# Substitutions in a minibinder against a DUF6795 protein

The target is a DUF6795 domain-containing protein from Simiduia.

Target sequence: MAKANLFSSVKGVLTLSGSPLAGATINRSVRWRDEEHTDSTTTDKDGRFEFPAIMSSGSIPRLPAEFNAFQSMTVDHDGSQVLIWETVKAESEENAELEGQPMVLTCELSEASRFEHLLLNSIETRCRW

Starting binder: NKLYLIIRTIRRMIQVLIEFREFLERVIRNGGDDEDEEKIAYDINYYRRRFPLNFRQLQYLLQ

Predicted structure:
Amino acid sequence: MAKANLFSSVKGVLTLSGSPLAGATINRSVRWRDEEHTDSTTTDKDGRFEFPAIMSSGSIPRLPAEFNAFQSMTVDHDGSQVLIWETVKAESEENAELEGQPMVLTCELSEASRFEHLLLNSIETRCRW
Amino acid sequence: NKLYLIIRTIRRMIQVLIEFREFLERVIRNGGDDEDEEKIAYDINYYRRRFPLNFRQLQYLLQ
């Protein structure tokens, strides 16, 4: 059974105004077809965080349909959620979000979000890779 | 090539619209009588967020 990779594994560093932000909660969400998966993690003393890959519960459909896994990550900060990552994963393989590059991110809360345009997807993000 | 990427992006947008239509049809079939008003609002917001992401990519590819 072929399972889809809905959200590739992530290693990151979270900063606020250039300084590591320790103890921050990062919320992750992905929705694909009728599946929704959420998890969260907390940054360590150096602002580091990790997420494992999220795999689909169902199998990839055999029909010629496009892959649309809708991803987001937010950080709980000062009573609000700040978006650091939002995109469509357009292929079901690990690291397809960044065209095969591992998701090793540096995310800065003090910067405004921006769009990064790749071949298959545009990413709204506060992260760099 | 670029035309292929444009076509794929359009296919993704079409798929989102079909899913949204099916969602709305389900809401209408339930007559708006739904213990999940909060869930319906959540799902509407979800579709609102999803469509612009693929459209942004299309705009980029057409420049």

All structures and binding changes here are computed predictions, not laboratory measurements.

## Asp43Asn

Should Asp43Asn, in the binder's second helix, be avoided?

Prediction: Not necessarily; it is about neutral. Aspartate forms a salt bridge with the target's Arg31, and the similarly sized asparagine hydrogen-bonds to it instead, so the charge seems dispensable. The starting design remains the current lead.

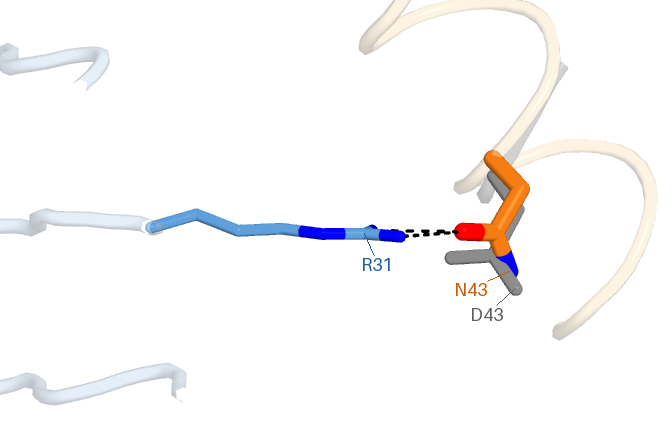
Asp43Asn beside the target's Arg31, with the old side chain gray, the new one orange and target residues blue. Only one of the repeated predictions is pictured each time, with dashes for its possible hydrogen bonds; the discussion ignores those that don't recur across predictions.

## Arg50Trp

How does Arg50Trp, also in the second helix, compare with the current lead?

Prediction: It probably outperforms it. Arginine rests against the target's Phe70. Tryptophan keeps that contact, reaches Val88 and hydrogen-bonds to Asn68. A broad ring with an NH donor plausibly suits this nonpolar patch and its polar edge. This design becomes the current lead.

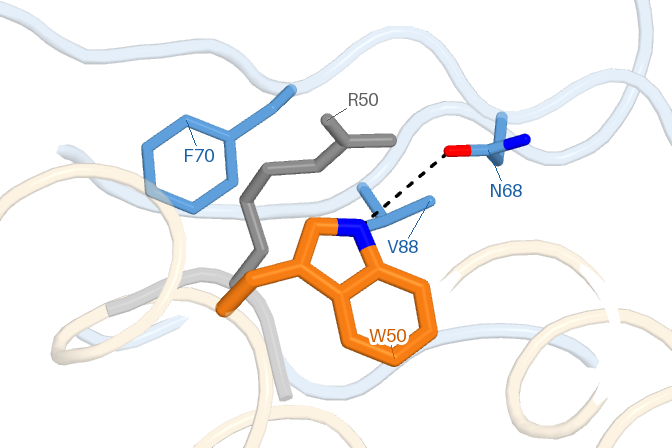
Arg50Trp with the target's Asn68, Phe70 and Val88.

## Arg11Leu

Better, worse or a tie: which fits Arg11Leu, in the first helix?

Prediction: A tie. Arginine forms a salt bridge with the target's Glu66, whereas leucine only grazes Ala65. That ion pair appears to contribute little on balance. The lead keeps Arg11.

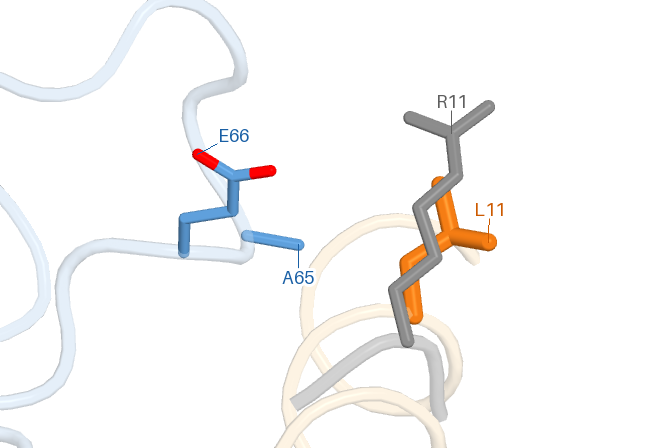
Arg11Leu near the target's Ala65 and Glu66.

## Asp43His

Is Asp43His a substitution to avoid?

Prediction: Yes, binding drops sharply. Histidine trades the salt bridge to the target's Arg31 for a hydrogen bond and packing against it. Asparagine gave up the charge harmlessly, so the ring's bulk may be responsible, though the contacts show no clear cause.

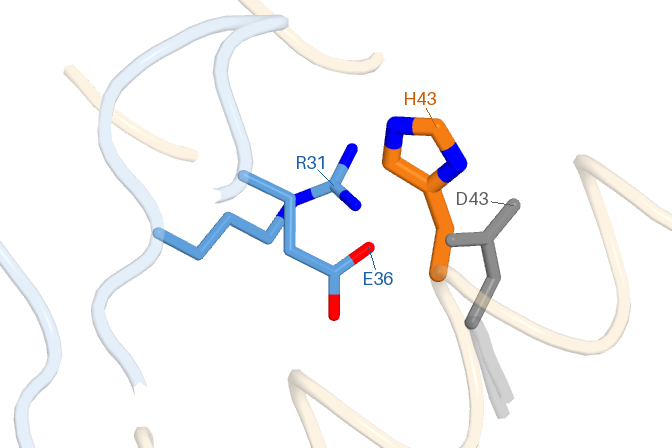
Asp43His with the target's Arg31 and Glu36.

## Tyr60Ser

How does Tyr60Ser, near the end of the second helix, fare against the lead?

Prediction: It probably falls far short. Tyrosine lies against the target's His117, a contact that little serine is unlikely to replace. This design cannot be placed reliably on the target, so its new contacts are unknown.

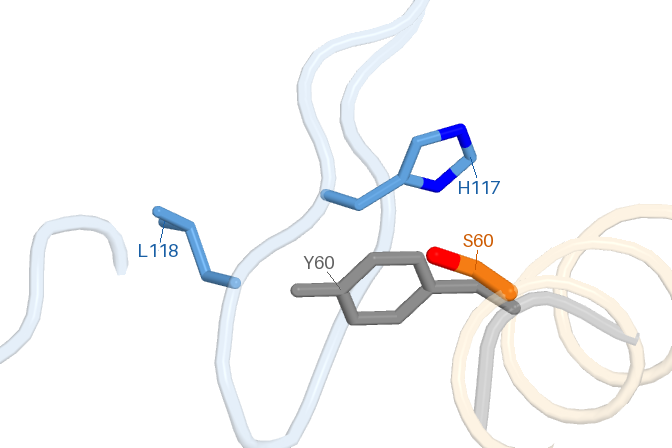
Tyr60Ser laid onto the earlier design's pose, near the target's His117 and Leu118.

## Arg49Gln

Would you call Arg49Gln, in the second helix, better, worse or a tie?

Prediction: Worse. Arginine touches the target's Phe70 and forms salt bridges with Glu86 and Glu124. Glutamine retains only the Phe70 contact, which suggests that this acidic pair favors a positive partner.

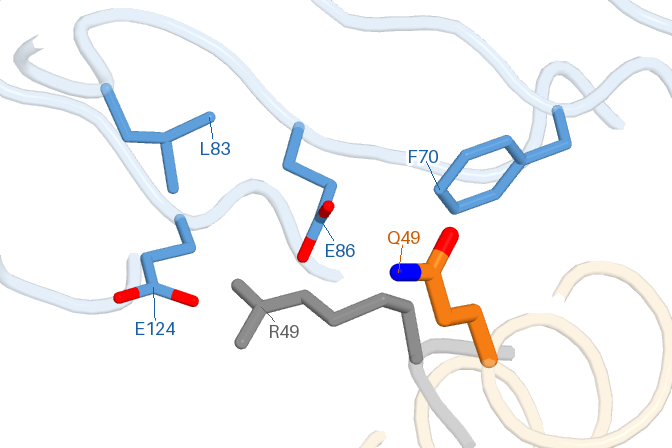
Arg49Gln with the target's Phe70, Glu86 and Glu124.

## Arg12Tyr

Should we steer clear of Arg12Tyr, in the first helix?

Prediction: Yes, binding falls steeply. Arginine contacts the target's Glu66, Asn68 and Ala90 and hydrogen-bonds to the Leu120 backbone. Tyrosine bonds to the Phe67 and Ala90 backbones instead, and the binder's Arg8 loses its salt bridge to Glu66. These shifts do not clearly explain so large a drop.

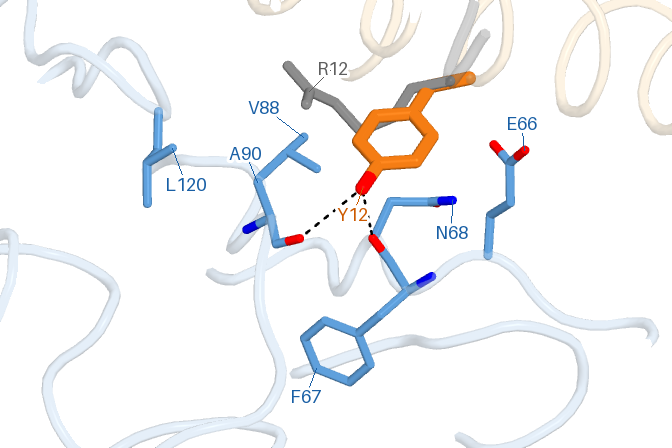
Arg12Tyr among the target's Glu66, Phe67, Asn68, Ala90 and Leu120.

## Gln15Tyr

Where does Gln15Tyr, further along the first helix, stand relative to the lead?

Prediction: It probably matches it. Both side chains sit against the target's Ala65 and Glu66, but only glutamine hydrogen-bonds to the Glu66 backbone. That bond appears expendable. The lead keeps Gln15.

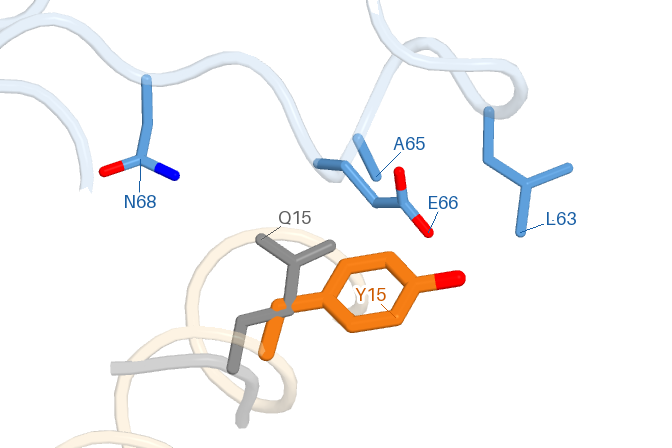
Gln15Tyr beside the target's Ala65 and Glu66.

## Arg8Met

Is Arg8Met, early in the first helix, better, worse or a tie?

Prediction: Much worse. Arginine forms salt bridges with the target's Glu66 and Glu91, hydrogen-bonds to the Ala90 backbone and touches Leu120. Methionine contacts only Ala65, and the binder's Arg11 also lets go of Glu66. A long but uncharged side chain seems a poor fit between these acidic loops.

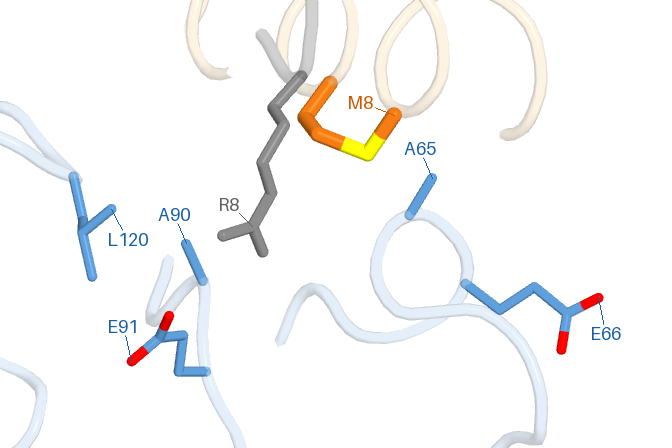
Arg8Met with the target's Ala65, Glu66, Ala90 and Glu91.

## Arg8Tyr

Should Arg8Tyr be avoided?

Prediction: Yes, binding drops heavily. Tyrosine hydrogen-bonds to the backbones of the target's Pro64 and Ala90 and lies against Pro64, Ala65 and Leu120. Both of arginine's salt bridges are gone, however, as is the one from the binder's Arg11. The new contacts apparently cannot make up for those ion pairs.

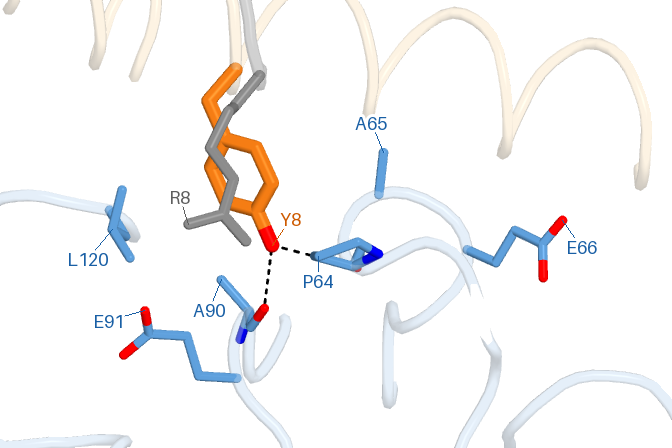
Arg8Tyr with the target's Pro64, Ala65, Ala90, Glu91 and Leu120.

## Gln57His

How does Gln57His, late in the second helix, measure up to the lead?

Prediction: It probably does better. Glutamine hydrogen-bonds to the backbones of the target's Leu118, Leu119 and Ser122, and to Ser122's side chain. Histidine gives up the Leu118 bond, keeps the others, and extends the packing from Leu120 and Asn121 to Ser122. A rigid, polar ring may fit this loop more snugly. This design, which also carries Trp50, becomes the current lead.

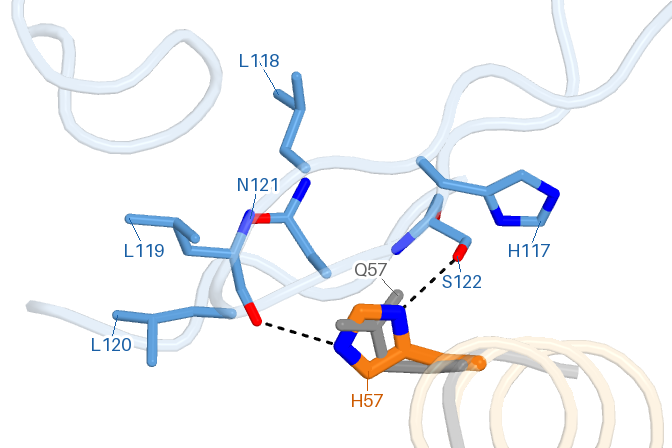
Gln57His against the target's Leu118, Leu119, Leu120, Asn121 and Ser122.

## Gln15Arg

Which label suits Gln15Arg: better, worse or tie?

Prediction: Tie. Glutamine's hydrogen bond to the backbone of the target's Glu66 disappears, and arginine merely brushes Ala65 and Glu66. A positive charge near a glutamate does not guarantee a salt bridge. The lead is unchanged.

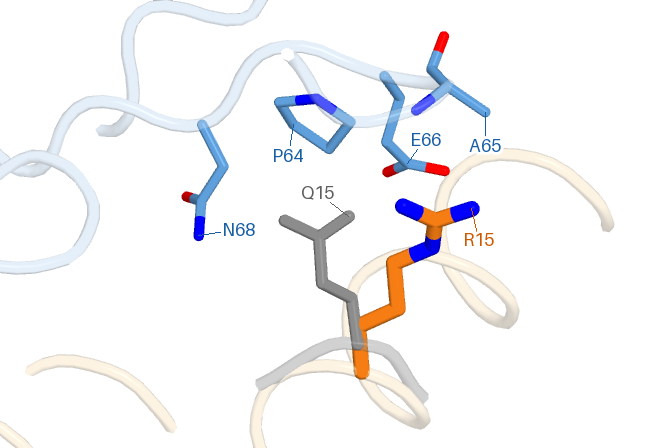
Gln15Arg near the target's Ala65 and Glu66.

## Tyr46Glu

Is Tyr46Glu, in the middle of the second helix, best avoided?

Prediction: Yes, binding drops. Tyrosine lies against the target's Arg31 and Phe70. Glutamate loses both contacts and sits near the like-charged Glu36, while the binder's Arg49 loses its salt bridge to Glu124. Lost packing and charge repulsion could both contribute.

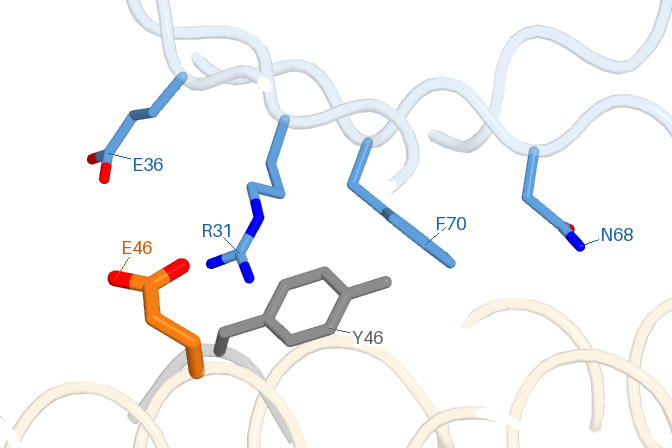
Tyr46Glu with the target's Arg31, Glu36 and Phe70.

## Arg8Glu

How does Arg8Glu compare with the current lead?

Prediction: It probably underperforms it. In this lead, arginine pairs with the target's Glu91, bonds to the Ala90 backbone and touches Leu120. Glutamate only skims Pro64. The result again points to a need for arginine, though the contacts do not explain why reversing the charge costs less than methionine or tyrosine did in the earlier lead.

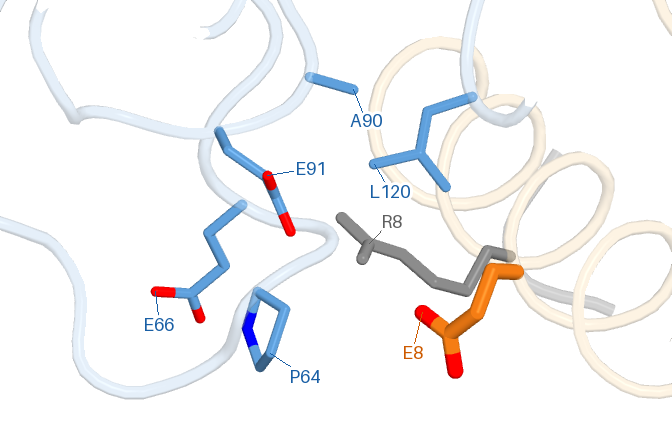
Arg8Glu with the target's Pro64, Ala90, Glu91 and Leu120.

## Gln15His

Does Gln15His come out better, worse or tied?

Prediction: Tied. Histidine loses glutamine's bond to the backbone of the target's Glu66 and hardly reaches that residue. With tyrosine and arginine also neutral, this position looks permissive. Gln15 stays in the lead.

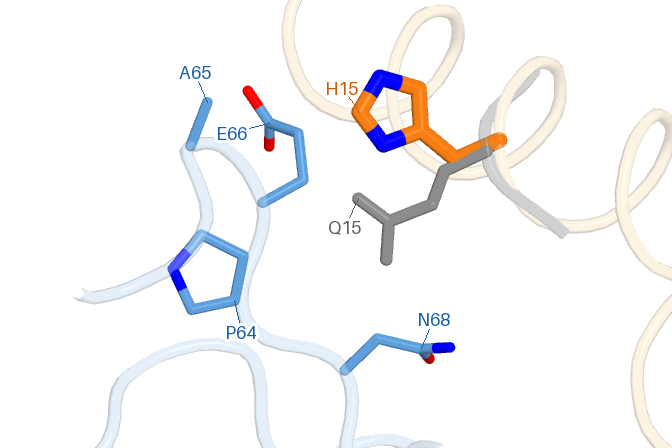
Gln15His near the target's Glu66.

## Arg49Glu

Should Arg49Glu be avoided?

Prediction: Yes, binding weakens. Arginine's contact with the target's Phe70 and its salt bridges to Glu86 and Glu124 give way to a negative charge close to Glu86. Since neutral glutamine also did worse, losing the salt bridges may matter more than adding repulsion.

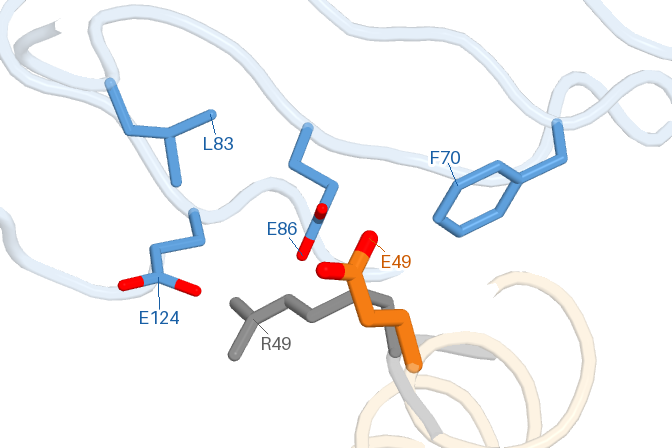
Arg49Glu with the target's Phe70, Glu86 and Glu124.

## Leu53His

How does Leu53His, in the second helix, fare against the lead?

Prediction: It probably performs about equally. Leucine nestles against the target's Phe70, Thr87 and Phe115. Histidine keeps the first two and hydrogen-bonds to the Ser122 backbone, while the binder's Arg49 loses its salt bridge to Glu124. Gains and losses may cancel, and the lead keeps Leu53.

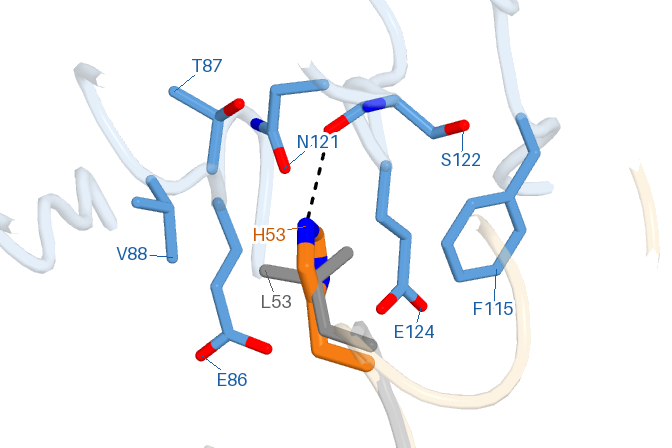
Leu53His with the target's Thr87, Phe115, Ser122 and Glu124.

## Arg12Trp

Better, worse or a tie for Arg12Trp?

Prediction: A tie. Arginine touches the target's Glu66 and bonds to the Leu120 backbone. Tryptophan instead bonds to the Ala65 backbone and covers Asn68, Val88 and Ala90, perhaps offsetting the binder's loss of Arg8 contacts with Ala90, Glu91 and Leu120. Tyrosine's poor showing in the earlier lead therefore does not rule out aromatic rings here. The lead keeps Arg12.

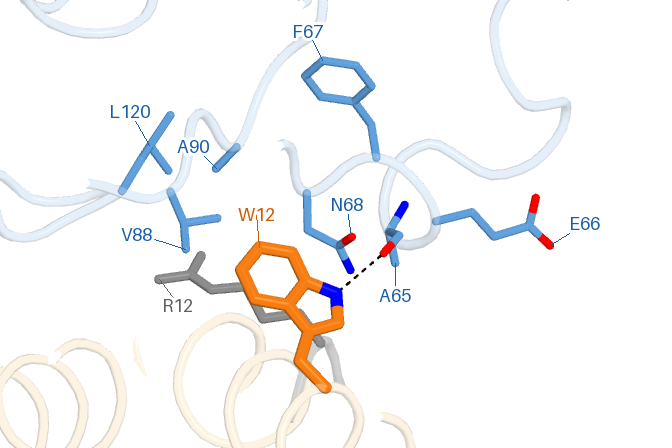
Arg12Trp among the target's Ala65, Glu66, Asn68, Val88, Ala90 and Leu120.

## What this target wants from a binder

The best design carries Arg50Trp and Gln57His. It is predicted to bind far better than the starting design, with a confidently modelled interface.

Final binder: NKLYLIIRTIRRMIQVLIEFREFLERVIRNGGDDEDEEKIAYDINYYRRWFPLNFRHLQYLLQ

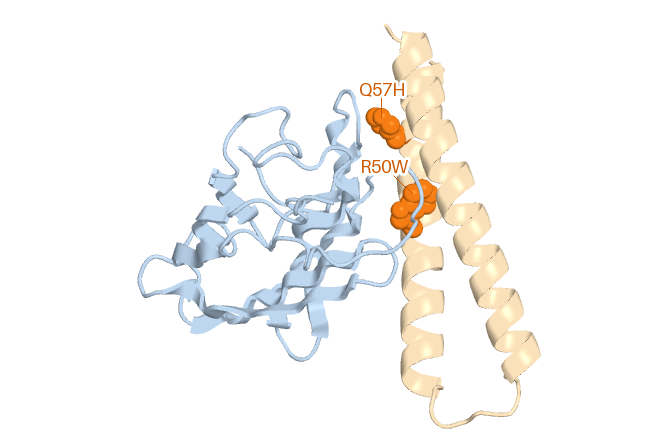
The final complex, with the target pale blue, the binder pale orange and the side chains that differ from the start as orange spheres.

The predictions favor rings along the binder's second helix: Trp50 against the target's Phe70 and Val88, Tyr46 against Arg31 and Phe70, Tyr60 against His117, and a hydrogen-bonding His57 along Leu119 to Ser122. They also favor arginine at binder positions 8 and 49, facing the target's Glu91 and its Glu86 and Glu124 pair, respectively.

Binder position 43 does best with a small polar residue, aspartate or asparagine, beside the target's Arg31. Position 15 tolerates varied side chains, while 11 accepts leucine, 53 histidine and 12 tryptophan, all without predicted gain.

The predictions argue against replacing Arg8 or Arg49, shrinking Tyr60 to serine, or placing histidine at 43, glutamate at 46 or tyrosine at 12.